Engineer: A tryptophan on a loop, just past a helix carrying another tryptophan, marks this site on a winged helix-turn-helix domain-containing protein from Cyanophyceae. The binder is a nanobody.

The target sequence is: MTYLEFNILHLLANYPDRAWSRQQIIEKIWGWNCNNPGDEQIVSVHIAQIRKKLSQVDAAAAQLIKTVRNYGYRFDRPPICENTLNQNVS

The starting nanobody is: QVQLVESGGALVQPGGSLRLSCAASGFTSSIYMMRWYRQAPGKEREWVATIASSSSATAYEDSVKGRFTISRDDARNTVYLQMNSLKPEDTAVYYCAKEWRDDEYGRAELSWGQGTQVTVSS

A model of the two together, with the target as the first chain:
Amino acid sequence: MTYLEFNILHLLANYPDRAWSRQQIIEKIWGWNCNNPGDEQIVSVHIAQIRKKLSQVDAAAAQLIKTVRNYGYRFDRPPICENTLNQNVS
Amino acid sequence: QVQLVESGGALVQPGGSLRLSCAASGFTSSIYMMRWYRQAPGKEREWVATIASSSSATAYEDSVKGRFTISRDDARNTVYLQMNSLKPEDTAVYYCAKEWRDDEYGRAELSWGQGTQVTVSS
């Protein structure tokens, strides 16, 4: 998992059940708040790569990142099941 | 101090191909985006493509999607724009740009190259 992929996953997982817009992810990870063309596509590609890499470890882990249609992404809180909750992605 | 030097611009016939290069020097940031822009005569500079650092994440302006490919060679600190199926509408000066964040201070910086001319004409 690349440095940027890990930072995005960490951002989402630290705020479970909070929806983040693509632009909010740009601002938090890259640090600029200008609306640059194409940056939302960059976020979408990173999410796809994170999901792909999570699925190689555990197919259910990839489903923890949900797409919020026409907005962005969120990390769904796992069910009350300590084994799922305590798995680290590193 | 970041310096960007574009190369590879040429005169080419419609339907042809070119590969542009953007050699970068003078930076050590691990968080950046490299971008290609173009400016046709009498028009404003427009975005063409972006590639993010440390990944294969790319984005393209709609009119070039499927025809242009941005790529990166980290060993040479060089970004490429492979342009296929060129049209007269692609005639422009092509600029590379780097936007990066200094992790220590968190400031965003932007640098531009000098540009390379691409002409698509029969």

How do they meet?

Analyst: Every structure and binding effect here is computed, not measured. Numbering is sequential along each chain, with no antibody scheme. The target's loop tryptophan is Trp32, and binder Met33 lies against it and target Trp30, Asp39 and Ile42. The binder's CDR2 loop covers the target helix bearing Ile42 and His46, while CDR3 lies by Trp32. Each step is compared with the baseline, the best design so far.

Engineer: What do T50W and A59N in CDR2 do with R101Q in CDR3?

Analyst: They are predicted to impair binding severely. In the baseline, binder Thr50 meets target Ile42, Ala59 meets target Gly38, Gln41 and Ile42, and Arg101 meets target Gly31. The variant cannot be placed reliably, so its contacts are unknown. Tryptophan may crowd the helix, but its effect is not isolated.

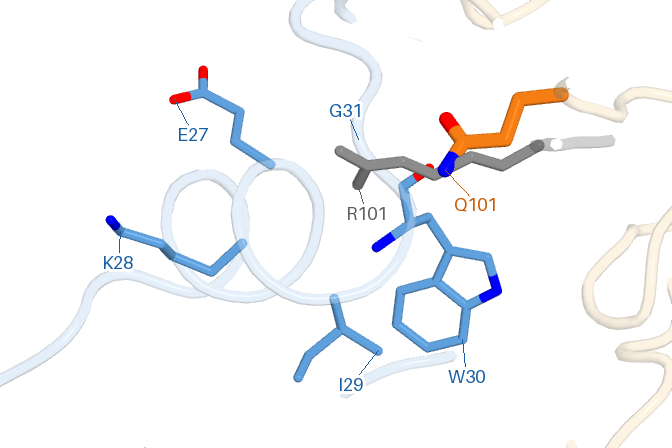
R101Q is overlaid on the earlier pose near target Trp30 and Gly31, with the old side chain gray, the new one orange and target residues blue. Dashes in these pictures mark polar contacts in a single prediction; the description keeps to bonds found in a majority of the models.

Engineer: What about R35Y in CDR1?

Analyst: That is predicted to impair binding greatly. Binder Arg35 forms a salt bridge with target Asp39 and rests against target Asn36. No dependable arrangement emerges with tyrosine, plausibly because it lacks the positive charge that pairs with aspartate.

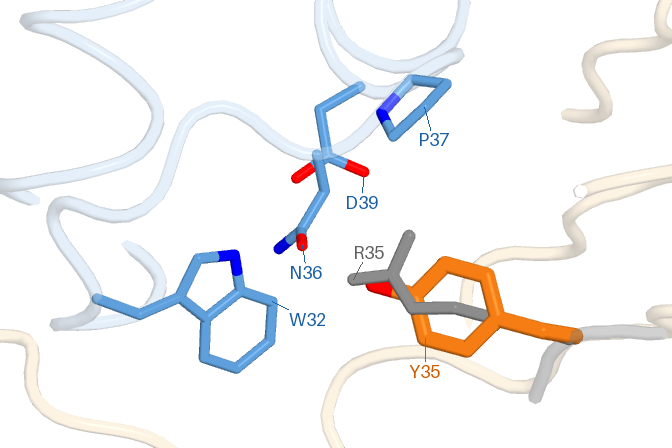
R35Y is overlaid on the earlier pose beside target Asn36 and Asp39.

Engineer: And M33L, R35T, T50D and A108V, across all three loops?

Analyst: Together they are predicted to impair binding sharply. They alter binder Met33, the Arg35 salt bridge, Thr50 against target Ile42, and Ala108 against target Trp32. The new geometry is uncertain, but removing a positive charge and adding a negative one near target Asp39 could be unfavorable.

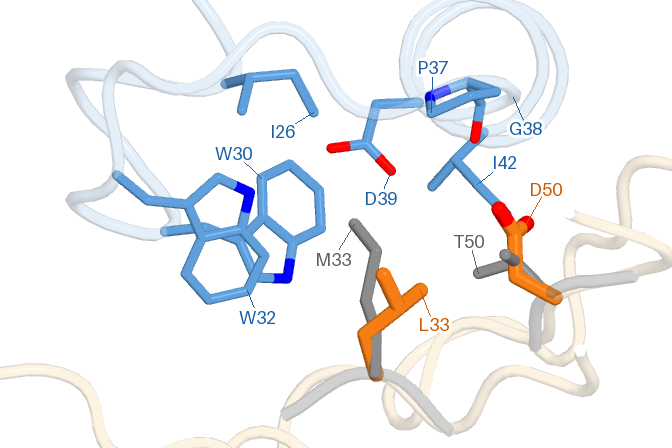
M33L and T50D are superimposed on the earlier pose near target Trp30, Asp39 and Ile42.

Engineer: How does A57S in CDR2 fare?

Analyst: It is predicted to impair binding heavily. Binder Ala57 nestles against target Ile42, Val45 and His46. Serine's contacts are unresolved, though a hydroxyl in this largely nonpolar spot may shed water without gaining a hydrogen bond in return.

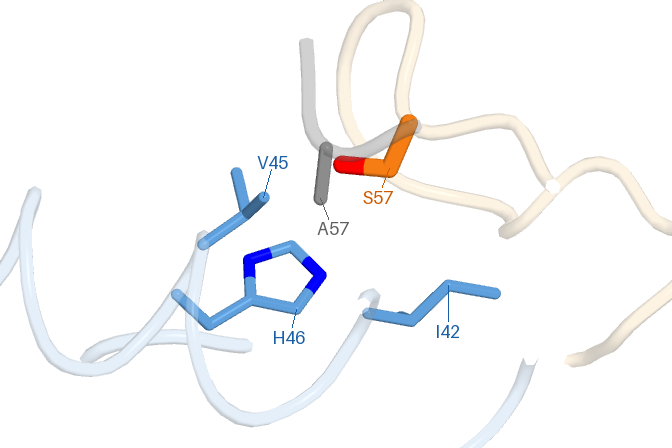
A57S is shown with target Ile42, Val45 and His46.

Engineer: What does R35S do?

Analyst: Serine is predicted to impair binding greatly, and leaves no trustworthy model of the complex. Small serine and bulky tyrosine both give up the salt bridge to target Asp39, which suggests that lost charge matters more than size.

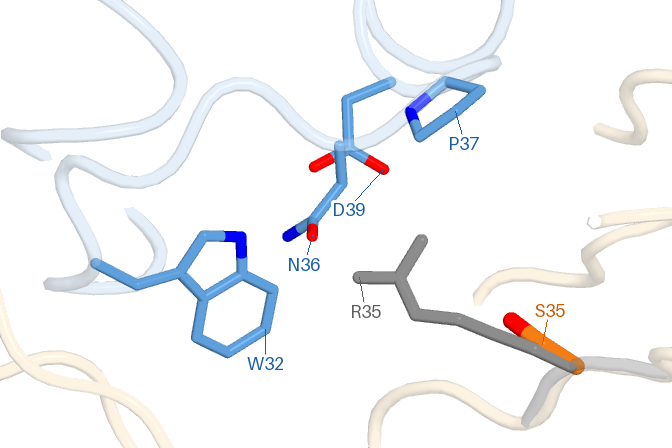
R35S is set on the earlier pose beside target Asn36 and Asp39.

Engineer: Suppose a step combines I31V, M33Q, T58M and E99T.

Analyst: That set is predicted to impair binding severely. Binder Ile31 lies against target Tyr3, Leu4 and Trp30, while Thr58 only grazes target Ile42 and Val45. Binder Glu99 meets target Trp32 and hydrogen-bonds to target Asn36. Shortening Ile31 and making position 33 polar could weaken hydrophobic contact, but the variant's placement is unclear.

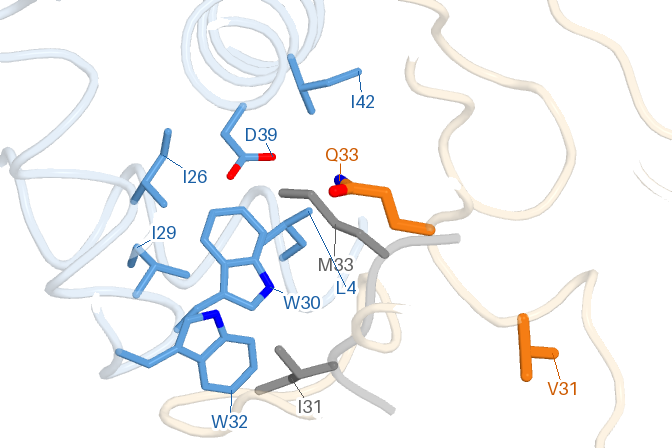
M33Q and I31V appear with target Leu4, Trp30, Trp32 and Ile42.

Engineer: What about I31V, M33I, T50W and A59Q?

Analyst: These are predicted to impair binding by a wide margin. The original CDR1 pair contacts target Trp30, and the CDR2 pair contacts target Ile42. Reshaping one pair while enlarging the other may spoil the fit, although no reliable structure shows how.

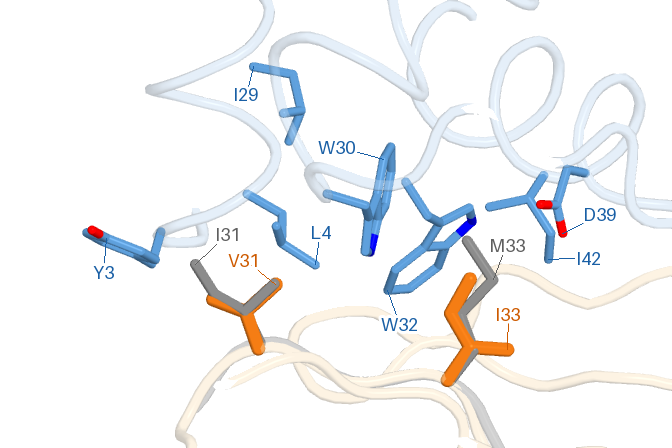
M33I and I31V are overlaid on the earlier pose near target Tyr3, Trp30 and Trp32.

Engineer: And T50I, S53Y, S54T and T58K, all in CDR2?

Analyst: The combination is predicted to impair binding greatly. Apart from Thr50, these binder residues only brush the target: Ser53 at Leu4, Ser54 at Thr2 and Leu4, and Thr58 at Ile42 and Val45. Every replacement adds bulk, so crowding is possible, but the new contacts cannot be assigned.

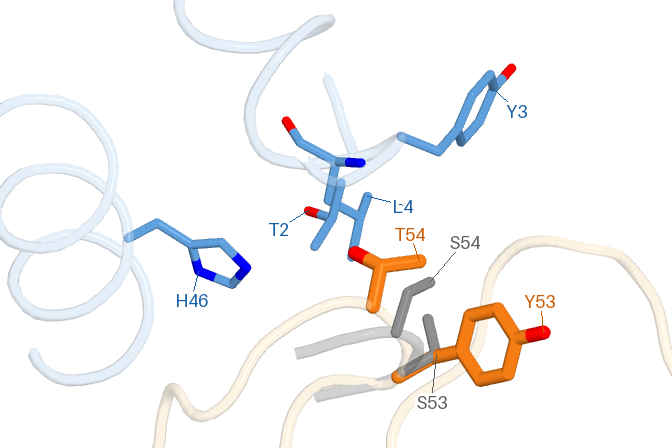
S54T and S53Y are placed on the earlier pose near target Thr2, Leu4 and His46.

Engineer: What does M33T do alone?

Analyst: It is predicted to impair binding sharply. Methionine's long, flexible chain reaches both target tryptophans, Asp39 and Ile42. Short, branched threonine probably cannot fill that space, and the variant has no well-defined position on the target.

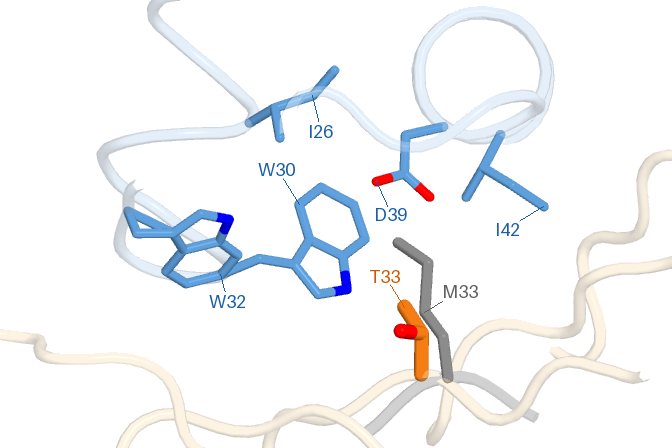
M33T is shown among target Trp30, Trp32, Asp39 and Ile42.

Engineer: How about A59F?

Analyst: Phenylalanine is predicted to impair binding severely. Binder Ala59 fits its methyl group against target Gly38, Gln41 and Ile42. The ring's placement is uncertain, but such a close approach to the helix probably leaves it too little room.

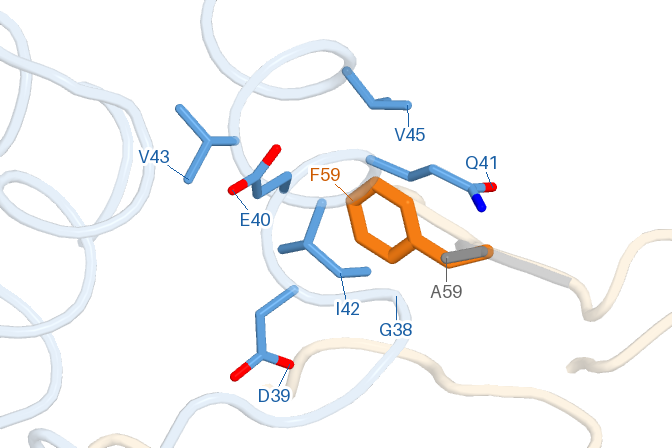
A59F is overlaid on the earlier pose by target Gly38, Gln41 and Ile42.

Engineer: What follows from T50Y, A52H and W100Y?

Analyst: They are predicted to impair binding heavily. Binder Thr50 sits against target Ile42, Ala52 skims target Trp30, Ile42 and His46, and Trp100 in CDR3 hardly reaches target Trp32. New rings in CDR2 might obstruct the helix, though the modelled complex is too uncertain to tell.

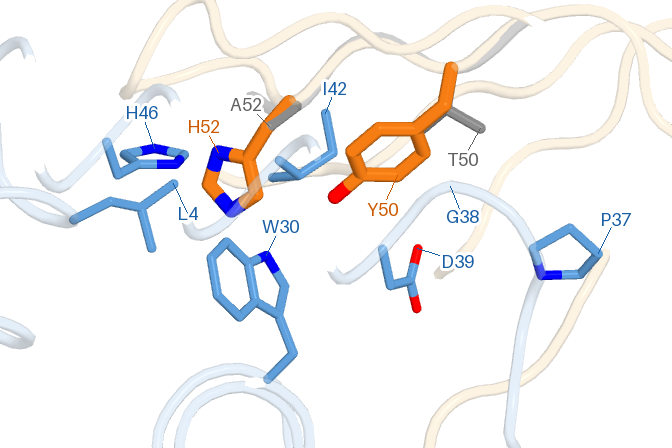
A52H and T50Y are superimposed on the earlier pose near target Trp30, Ile42 and His46.

Engineer: And M33V, S53N, A59V and E99R?

Analyst: This step is predicted to impair binding greatly. It shortens binder Met33 at the tryptophans, enlarges Ala59 at the helix, alters peripheral Ser53 and reverses the charge beside target Asn36. Any of these could contribute, and no credible arrangement separates them.

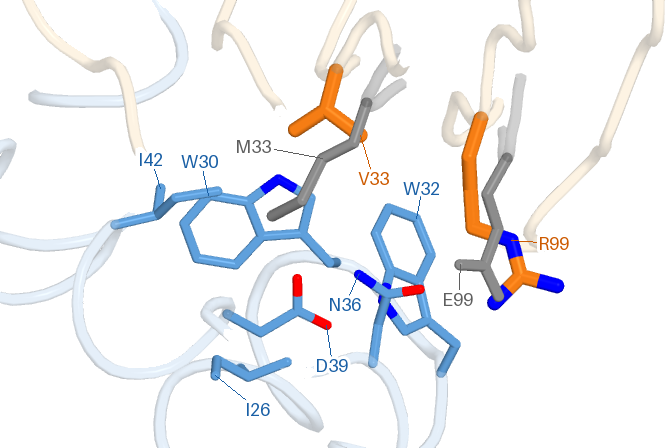
M33V and E99R appear with target Trp30, Trp32, Asn36 and Asp39.

Engineer: What about M33H by itself?

Analyst: Histidine is predicted to impair binding severely. Its contacts are undetermined, but a rigid, polar ring seems a poor substitute among the target's tryptophans and Ile42. Like threonine, it lacks methionine's flexible, nonpolar reach.

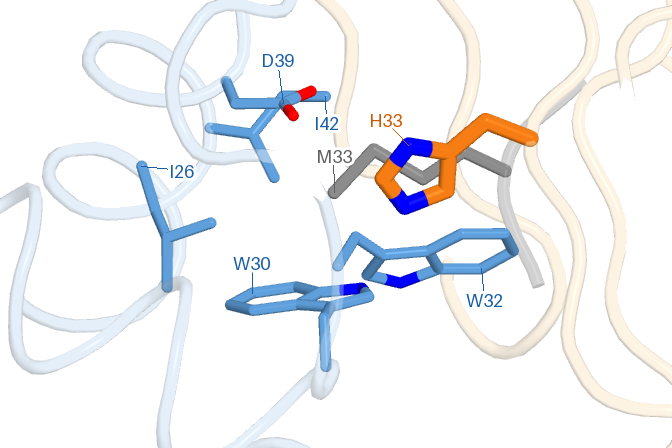
M33H is shown among target Trp30, Trp32 and Ile42.

Engineer: What happens with S30R in CDR1, plus E99S and Y105T in CDR3?

Analyst: They are predicted to improve binding, and all enter the baseline. Binder Ser30 only grazes target Tyr3, whereas Arg30 lies against it. Binder Ser99 stays against target Trp32 and trades glutamate's hydrogen bond to target Asn36 for one to the backbone of target Trp30. Position 105 has no lasting contact either way, and binder Ala57 loses touch with target His46. Arginine's reach and serine's compact hydroxyl may both help, but neither is tested alone.

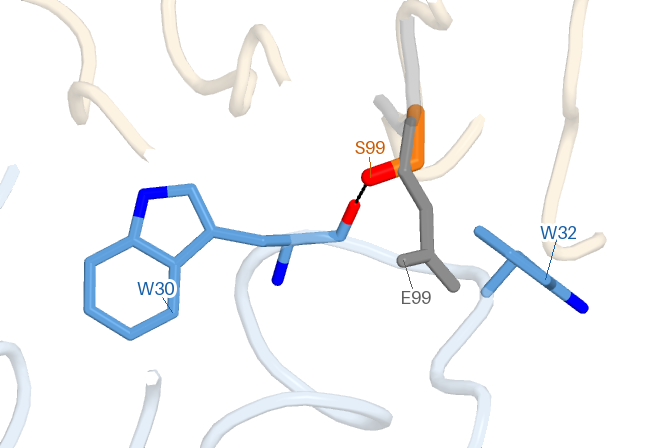
E99S is shown by target Trp30 and Trp32, with the old binder overlaid on the new pose.

Engineer: How does A52S in CDR2 fare?

Analyst: It is predicted to improve binding and is carried forward. In the baseline, binder Ala52 rests against target Trp30. Ser52 instead meets target Ile42 and His46, hydrogen-bonding to the histidine. Binder Ala57 regains target His46 and loses Ile42. This hydroxyl probably pays because it finds a partner, which may distinguish it from A57S.

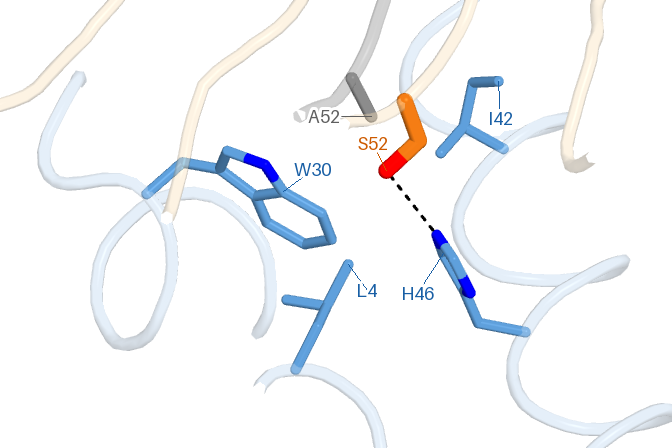
A52S appears with target Trp30, Ile42 and His46.

Engineer: What about R30I, M33W and A57M?

Analyst: These are predicted to impair binding sharply, so the baseline stands. They replace binder Arg30 at target Tyr3, Met33 at the tryptophans, and Ala57 at target Val45 and His46. The variant has no convincing placement, perhaps because positions 33 and 57 are overfilled.

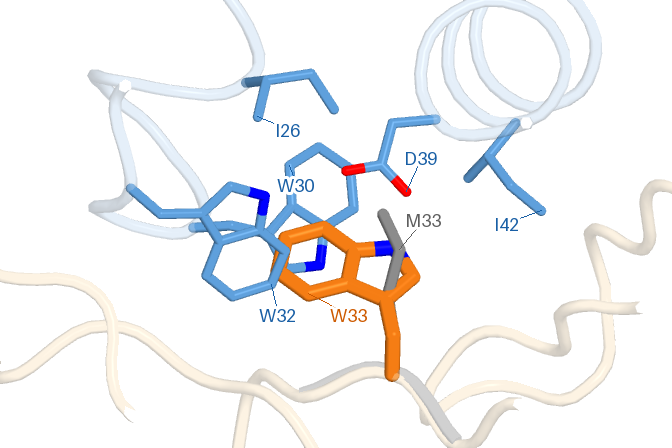
M33W is overlaid on the earlier pose among target Trp30, Trp32 and Ile42.

Engineer: And D103E, A108G, E109K and L110E, all in CDR3?

Analyst: The set is predicted to improve binding and joins the baseline. Binder Ala108 touches target Trp32, whereas Gly108 makes a backbone-to-backbone hydrogen bond with target Gly31. Binder Ser54 also gains a hydrogen bond to target Thr2. Glycine's flexibility may let the backbones meet, but it cannot take sole credit. Positions 103, 109 and 110 have no persistent contacts before or after, leaving their contribution unexplained.

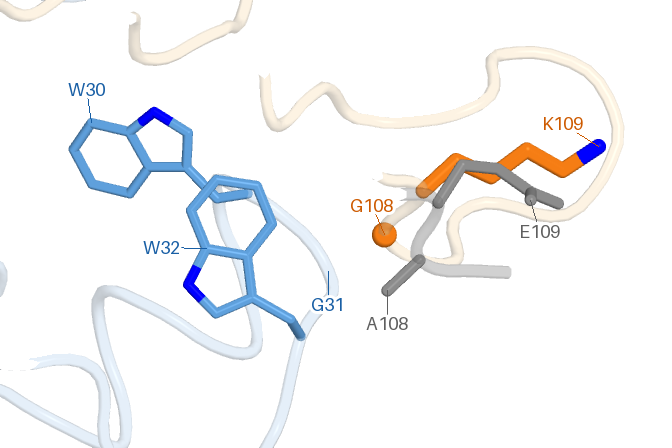
A108G and E109K are shown with target Trp30, Gly31 and Trp32.

Engineer: What do I31Q, S52F and G106P do?

Analyst: Together they are predicted to impair binding greatly and are not kept. Binder Ile31 offers a nonpolar surface to target Tyr3, Leu4, Ile29 and Trp30, which glutamine may match poorly. Phenylalanine cannot keep Ser52's hydrogen bond, and proline may stiffen CDR3 where Gly106 brushes target Gly31. The resulting contacts are unknown.

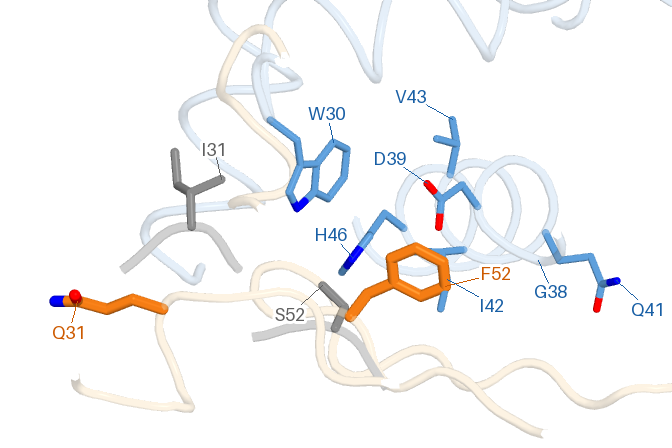
S52F and I31Q are set on the earlier pose near target Trp30, Ile42 and His46.

Engineer: Which design is best overall?

Analyst: The one carrying S30R, A52S, E99S, D103E, Y105T, A108G, E109K and L110E. It is predicted to bind far better than the start, with moderate confidence in the modelled interface.

Its sequence is: QVQLVESGGALVQPGGSLRLSCAASGFTSRIYMMRWYRQAPGKEREWVATISSSSSATAYEDSVKGRFTISRDDARNTVYLQMNSLKPEDTAVYYCAKSWRDEETGRGKESWGQGTQVTVSS

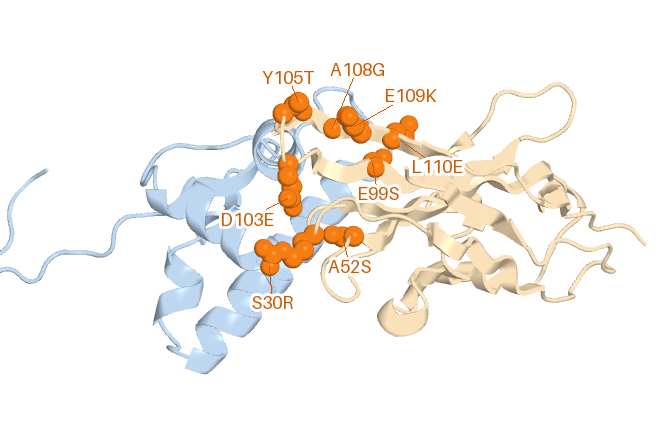
The whole final complex shows the target in pale blue and the binder in pale orange, with side chains that differ from the start as orange spheres.

Engineer: What does this target want from a binder?

Analyst: The predictions favor a nonpolar center, with flexible binder Met33 against target Trp30, Trp32 and Ile42, and binder Ile31 beside target Tyr3 and Leu4. Positive binder Arg35 pairs with target Asp39, while framework Trp47, never varied, covers target Pro37 and Gly38. Along the target helix, they favor small binder residues: Thr50, Ala57, Ala59, and Ser52 with its hydroxyl on target His46.

Around the edge, combined replacements support long binder Arg30 at target Tyr3, compact Ser99 at target Trp32, and Gly108 at the backbone of target Gly31. Binder Arg101 ends up hydrogen-bonded to the backbone of target Lys28 and Ile29.

The clearest things to avoid, each predicted from single replacements, are removing the charge at binder position 35, putting a short or polar residue at 33, adding a hydroxyl at 57 and placing a large ring at 59. Bulk at 50 or 52 also looks unfavorable, though that evidence comes only from combinations.